Tuning a minibinder against a Hyphomicrobiales DUF2293 protein

The surface covered by this 91-residue minibinder was a mostly helical patch on a DUF2293 domain-containing protein from Hyphomicrobiales. It combined aromatic and aliphatic side chains with a few charged residues and short stretches of loop. All structures and effects on binding described here came from computation, not measurement, and may be mistaken.

Target sequence: MSKFTYDIAAEHIRRKHPGCPDFVVHYFATEIATRSWQRASLGKAVGITMQNYLRHYMTDYDGLLLSGLGRKEARARVQPLVHAMLAIWKREPTLHTDRLGDDAHGRAGISNDPE

Starting binder sequence: MKKVSDKEFEKIKKIFEDLLKSEGSDPQELPFKIVKVLKILSSKRLIELLEYLSDFVEKNPDEVNSENPEDVLDLLDQLIEGYKEMEKEKQ

Predicted complex (target, then binder):
Amino acid sequence: MSKFTYDIAAEHIRRKHPGCPDFVVHYFATEIATRSWQRASLGKAVGITMQNYLRHYMTDYDGLLLSGLGRKEARARVQPLVHAMLAIWKREPTLHTDRLGDDAHGRAGISNDPE
Amino acid sequence: MKKVSDKEFEKIKKIFEDLLKSEGSDPQELPFKIVKVLKILSSKRLIELLEYLSDFVEKNPDEVNSENPEDVLDLLDQLIEGYKEMEKEKQ
């Protein structure tokens, strides 16, 4: 049985999902911290929490279930939005320099040595 | 079955604009309130509403009841991108 603190969850979300706005991070970290997790890593707990939230609050998933669609079919119907939002949140925010450019390749190509 | 009329849609835009400005509203709850109405709109109308609200926040950040209206704008723009992506995959 694992419990994650708000601070650990919020830090993980900000690191792995830097595009997620702060008040959304606050919501997810609070939700994760109030639950006990059965043999789940923090990354798994975050993923489960985000996907559940996106399905129920950003799609018509509940409406599809009420119309008689099976759970598996309803999840498949809304998965494109869930996937798109998770991909968007994994990107760097537009106000910050993308971390990828300096760490992956830039060190080999830079002639001077500021760091 | 008729879609939401233009007049009804204008009322919906005003309701959400007022929600963004309300001192009693918690900006953390804005996405949840948007989703309630978005379930009754077509995807096209949904994207139009989100674009209207995004434009409103961008042009009037001081009228938005949020300590950080840039976060609200970011979420609105993310929702626009997400719903547009969902529409492409329904083809």

The binder used a loop and the following helix 2 to cover target F23, Y57 and M58. Its helix 4 ran from target P21 and F23 across to the helix bearing P80, L81, A84, M85 and I88. Every substitution below was in the binder, and each mutant was compared with the current lead, initially the starting design.

1. Y83R/E89Y changed helix 4. Binder Y83 had hydrogen-bonded to the backbone of target M58 and rested on target L81, while binder E89 lay against target P80. The pair was predicted to diminish binding sharply, and no reliable bound arrangement emerged. A flexible, charged arginine was probably a poor stand-in for a ring beside leucine, although the new tyrosine could also have contributed.

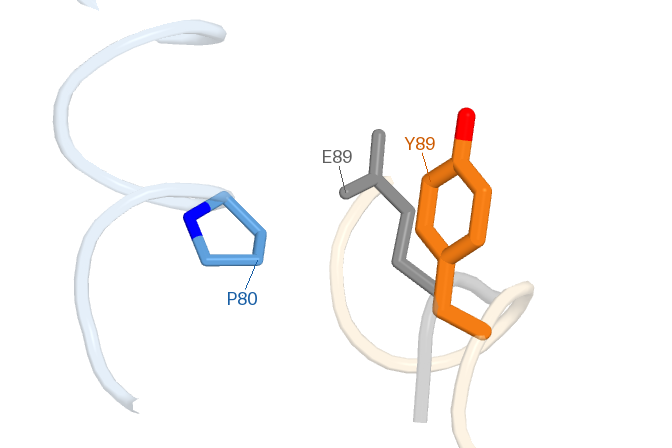
E89Y is overlaid on the starting pose near target P80, with the old side chain gray, the new one orange and the target blue. The close-ups each come from a single predicted structure, whose polar contacts are dashed; the discussion ignores those that don't recur across predictions.

2. L79K/M86L altered two nonpolar contacts: binder L79 with target M58 and M85, and binder M86 with target L81. The result was a large predicted loss, with the binder's placement uncertain. Lysine was the likelier culprit, since burying a charge between methionines is costly, whereas leucine kept position 86 hydrophobic.

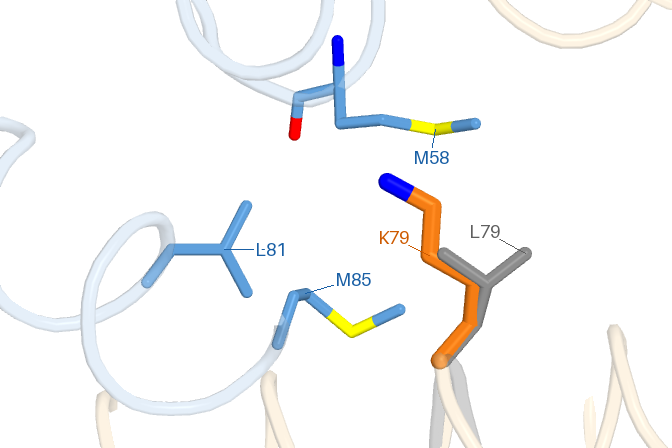
L79K is overlaid on the starting pose among target M58, L81 and M85.

3. E81W/Y83M replaced binder E81, which leaned on target I88 and formed a salt bridge with target R91, along with the tyrosine that reached target M58 and L81. Predicted binding fell steeply, and the model gave no trustworthy complex. Tryptophan could not supply the negative charge, nor methionine the hydroxyl, so either missing polar interaction might have been responsible.

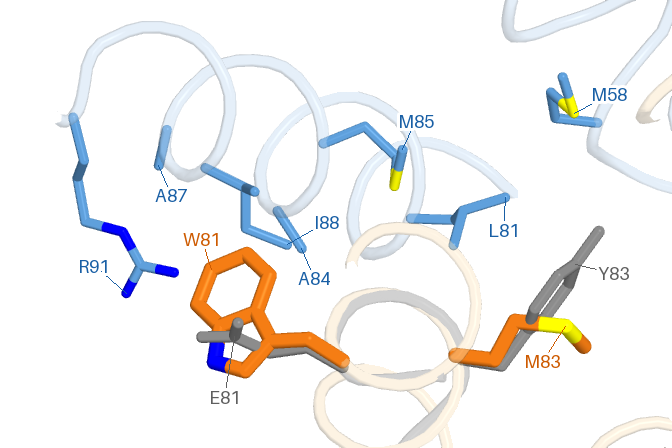
Y83M and E81W are overlaid on the starting pose with target M58, L81, I88 and R91.

4. E81H/G82S changed the binder's salt-bridging glutamate and the adjacent glycine, which only grazed target L81, A84, M85 and I88. A large loss was predicted, without a dependable pose. Histidine would not have paired with target R91 as a carboxylate did. Serine may also have crowded a spot where the absence of a side chain let the two helices approach closely.

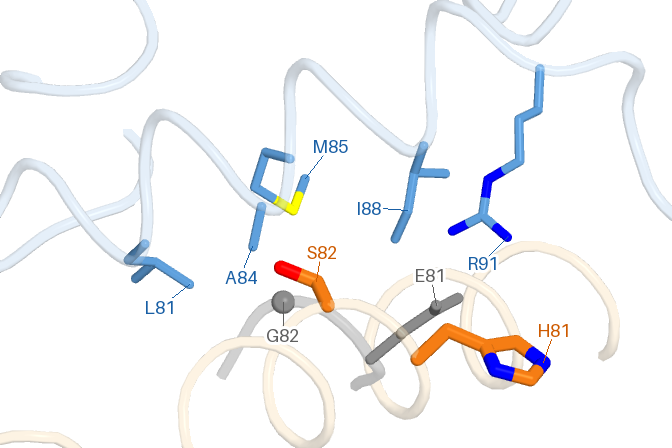
G82S and E81H appear beside target L81, A84, M85, I88 and R91.

5. Y52H/Y83F combined a helix 3 position that had no consistent target contact with removal of the hydroxyl from binder Y83, the partner of target M58 and L81. This mutant was predicted to diminish binding greatly, and its docking was unresolved. Phenylalanine retained the ring, which pointed to the hydrogen bond as important. Still, Y52H could have disturbed the binder's own fold.

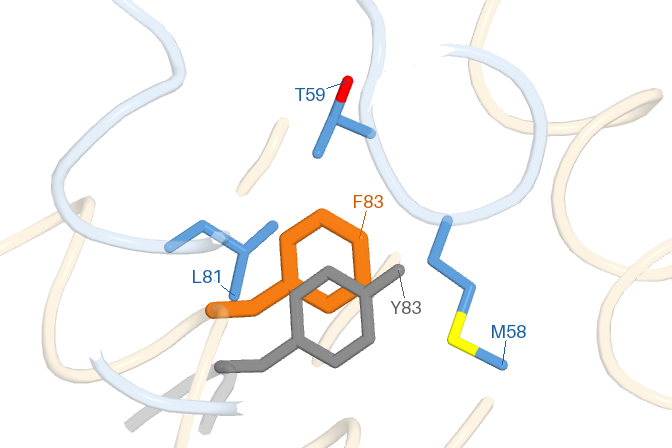
Y83F is shown next to target M58, T59 and L81.

6. Q28H/Y83L exchanged the binder's loop glutamine, which lay on target F23, and again the tyrosine at target M58 and L81. The outcome was a plain predicted loss, with no convincing bound structure. Leucine offered a nonpolar surface but could not hydrogen-bond to the target backbone. The histidine's share of the effect could not be separated out.

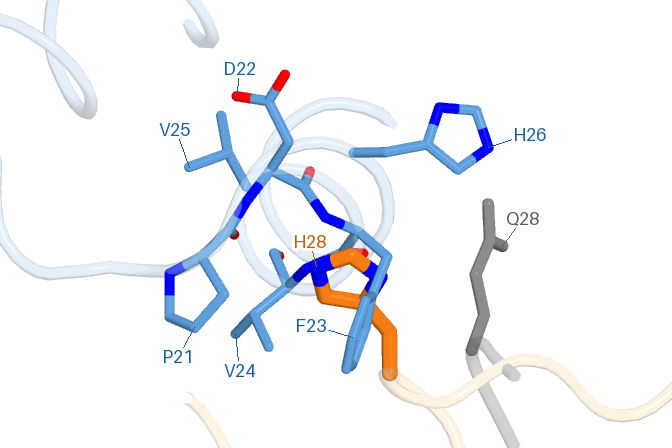
Q28H is overlaid on the starting pose by target residues P21 through H26, including F23.

7. Q28M/D71N acted on two binder residues touching target F23. D71, in helix 4, also met target P21 and sat near the like charge of target D22. The pair was predicted to boost binding greatly and became the current lead. Binder M28 spread across target F23, V24, Y27 and Y53, and its backbone hydrogen-bonded to Y53, while N71 stayed on F23. Binder Q78 traded its contacts with target G19 and P21 for ones with M58 and the M85 backbone. Methionine probably suited this aromatic patch by being flexible and nonpolar, and asparagine probably relieved repulsion from D22, but neither was tested alone.

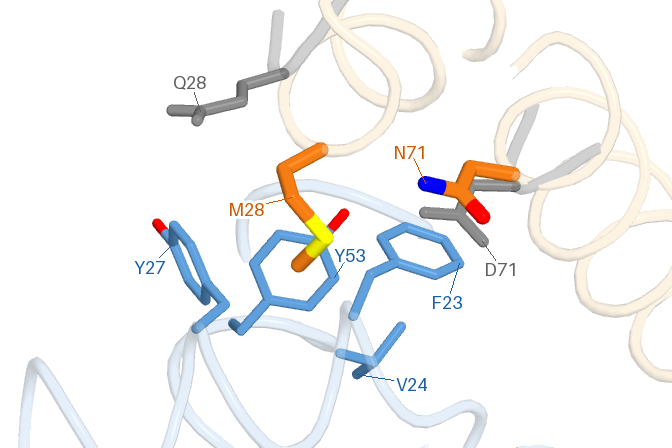
Q28M and D71N are shown with target F23, V24, Y27 and Y53, with the old binder overlaid on the new pose.

8. E29M/P31F modified helix 2, where binder E29 brushed target Y57 and binder P31 sat against target M58. Predicted binding was essentially unchanged, so the current lead stayed. Binder F31 reached both F23 and M58 on the target, while M29 found no lasting partner. The pose shifted, and the hydrogen bonds from the backbones of binder M28 and F32 to target Y53 and Y57 disappeared. The added packing may simply have offset those losses.

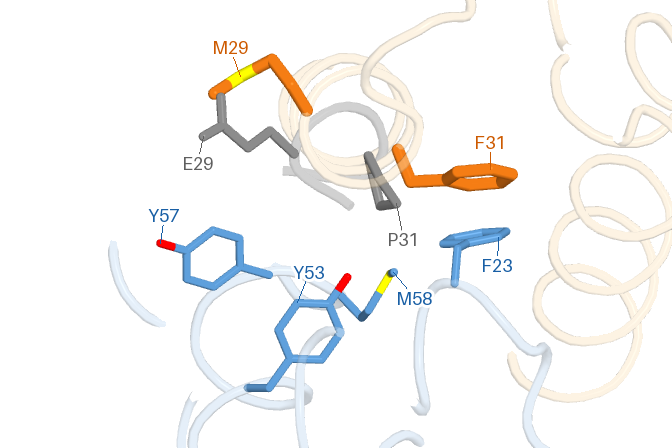
P31F and E29M are shown near target F23, Y53, Y57 and M58.

9. Q78K/L79M changed neighbors in helix 4. In the current lead, binder Q78 contacted target M58, I88 and W89 and hydrogen-bonded to W89 and the M85 backbone, while binder L79 touched M58. The prediction was a heavy loss, and the binder could not be placed reliably. A glutamine amide both donates and accepts hydrogen bonds, whereas lysine only donates and brings a charge into mostly nonpolar surroundings. That seemed a likelier cause than the conservative L79M.

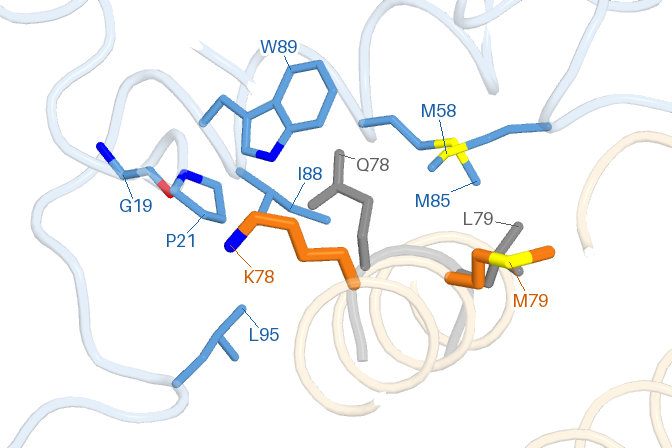
Q78K and L79M are overlaid on the current lead's pose with target G19, P21, M58, M85, I88 and W89.

10. P27V/L38E replaced a binder loop proline that skimmed target F23 and a helix 2 leucine that lay against target D60. Together they were predicted to diminish binding. Binder V27 settled onto F23, but E38 had no steady contact, and binder D74 lost touch with target P21 and F23. Repulsion between the new glutamate and target D60 was a plausible reason, though the valine could not be cleared.

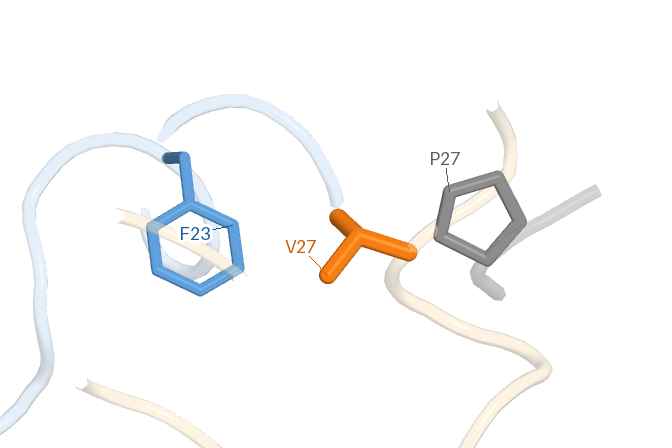
P27V is shown beside target F23.

11. K39H/Y83F paired a change at binder K39, which only just reached target G63, with loss of the Y83 hydroxyl. That tyrosine was bonded to the target M58 backbone and flanked by target L81 and M85. A large predicted loss followed, with no well-defined complex. Y83F had now fared badly alongside two different peripheral substitutions, strengthening the inference that the ring alone was not enough.

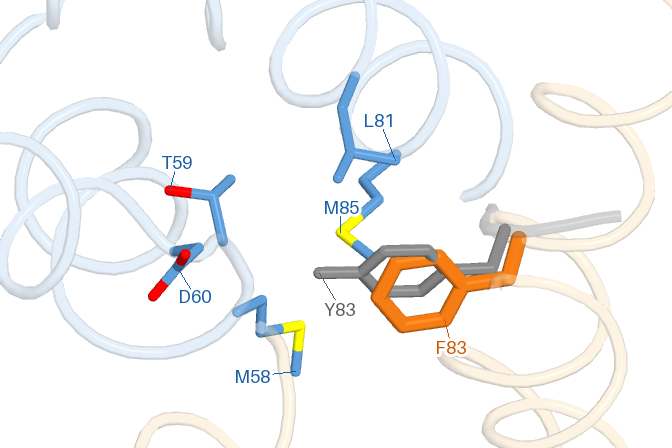
Y83F is overlaid on the current lead's pose among target M58, T59, D60, L81 and M85.

12. P27A/M86V swapped the binder proline at the edge of target F23 and the methionine lying on target P80 and L81. This gave a clear predicted gain, and the mutant became the current lead. Binder A27 sat against F23, and V86 kept both of the methionine's partners. Binder M28 additionally reached target F28, L75 met target M58, and Q78 regained its hydrogen bond to the target G19 backbone, although D74 again lost its contacts. Alanine may have let the loop settle more snugly, or the compact valine may have fitted better; the pairing left that open.

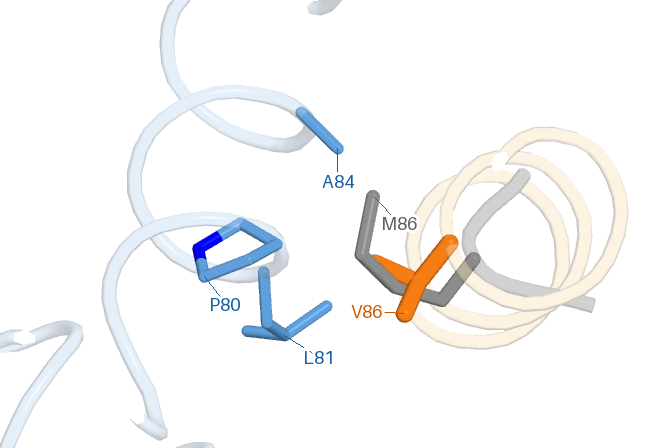
M86V is shown against target P80, L81 and A84.

13. M28H/L75I involved binder M28, nestled among target F23, V24, Y27, F28 and Y53, and binder L75, which spanned target F23 and M58. Binding was predicted to diminish markedly, leaving the pose in doubt. A rigid, more polar histidine probably could not follow the patch as methionine had. Isoleucine, branching closer to the backbone, may also have fitted less well than leucine.

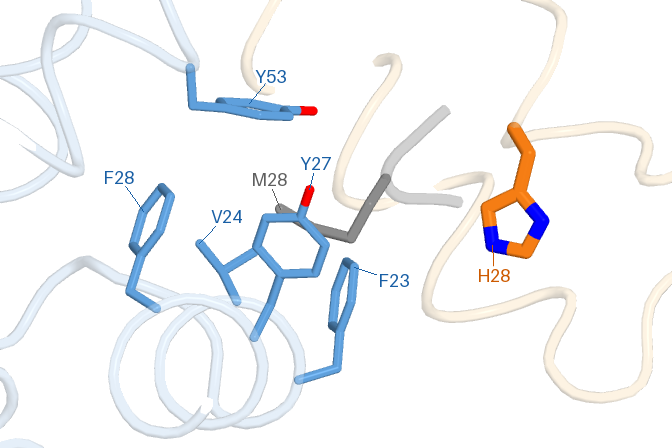
M28H is overlaid on the current lead's pose amid target F23, V24, Y27, F28 and Y53.

14. L75A/G82A shortened the binder leucine between target F23 and M58 and added a methyl group at the glycine facing target L81, A84, M85 and I88. The model predicted a major loss and did not settle on a credible complex. The first substitution could have left a gap and the second could have pushed the helices apart, so a poor fit at either end of this stretch was possible.

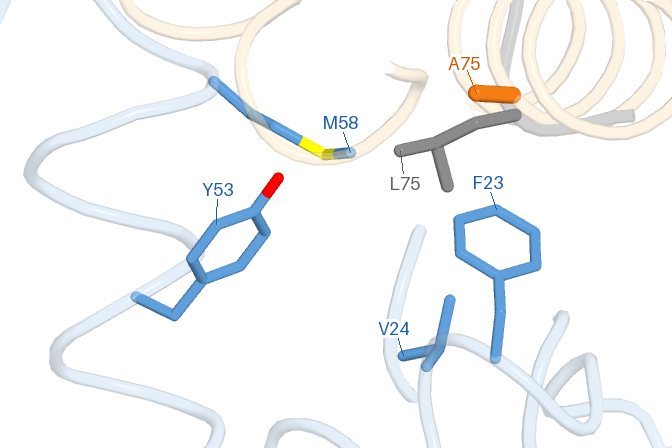
L75A is overlaid on the current lead's pose near target F23, V24, Y53 and M58.

15. M28E/G82W replaced the binder methionine in the aromatic patch around target F23 and Y53, and the glycine beside target A84 and M85. Here the predicted loss was severe, and no binding mode could be trusted. Glutamate presumably paid a price for carrying charge into a hydrophobic site, and tryptophan probably lacked room. Serine, alanine and tryptophan at binder position 82 had all accompanied large losses, though always with another substitution.

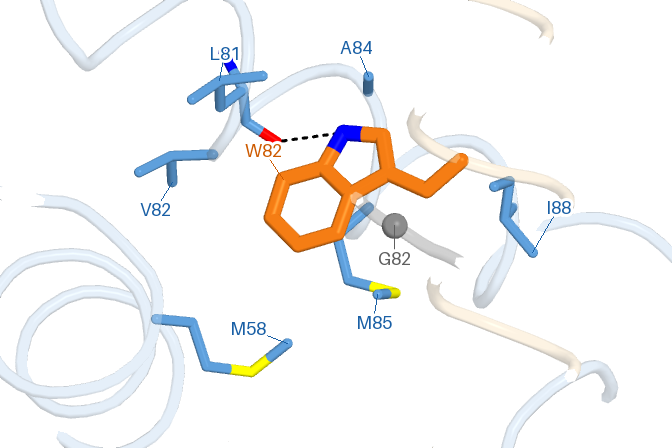
G82W is shown among target M58, L81, A84, M85 and I88.

16. V35G/Y83H removed the helix 2 valine that touched target M58 and T59 and changed the binder tyrosine at target M58 and L81. The mutant was predicted to diminish binding strongly. Binder H83 still lay on L81 but made no hydrogen bond to M58, and G35 had no stable contact. Binder M28 and L38 lost target F28 and D60, respectively, and new contacts from binder E70 and L73 to target L100 did not compensate. Both substitutions likely loosened the hold around M58, and glycine may have destabilized helix 2.

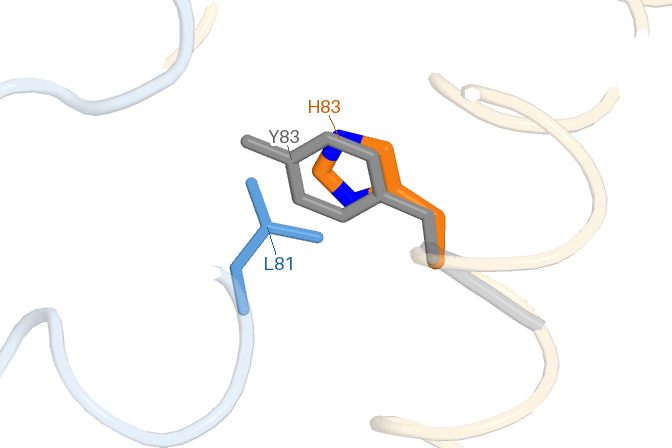
Y83H is shown beside target L81, with the old binder overlaid on the new pose.

The best design overall was mutant 12, which carried P27A/Q28M/D71N/M86V. It showed a large predicted gain over the starting design, and its interface was modelled with confidence.

Final binder sequence: MKKVSDKEFEKIKKIFEDLLKSEGSDAMELPFKIVKVLKILSSKRLIELLEYLSDFVEKNPDEVNSENPENVLDLLDQLIEGYKEVEKEKQ

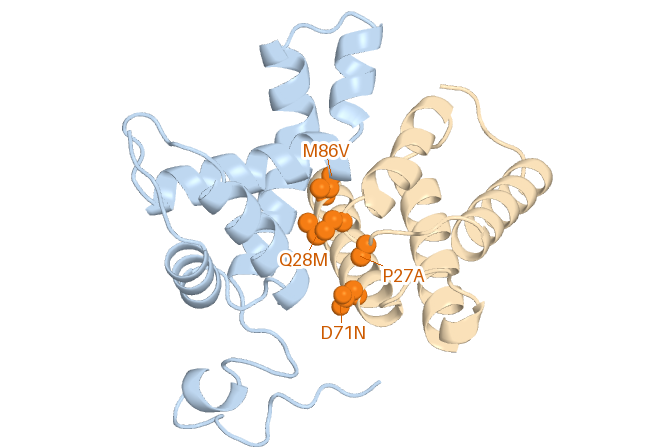
The whole final complex is shown with the target pale blue, the binder pale orange and the side chains that differ from the start as orange spheres.

Because substitutions always came in pairs, the preferences at single positions remained inferences. The predictions favored broad nonpolar coverage of the target's F23 patch, with a flexible methionine at binder position 28, a small alanine at 27 and a neutral asparagine at 71, near target D22. Around target M58 they favored keeping binder V35, L75 and L79, with P31 and F32 covering M58 and Y57, respectively. A compact valine at binder position 86 suited target P80 and L81.

The favored polar contacts were specific: binder Q78 bonding to target W89 and the G19 backbone, binder E81 pairing with target R91, and binder Y83 bonding to the target M58 backbone. Every mutant lacking that tyrosine was a predicted loss. The predictions also argued against any side chain at binder position 82, histidine or glutamate at 28, lysine at 78 or 79, and an acid at 38, next to target D60.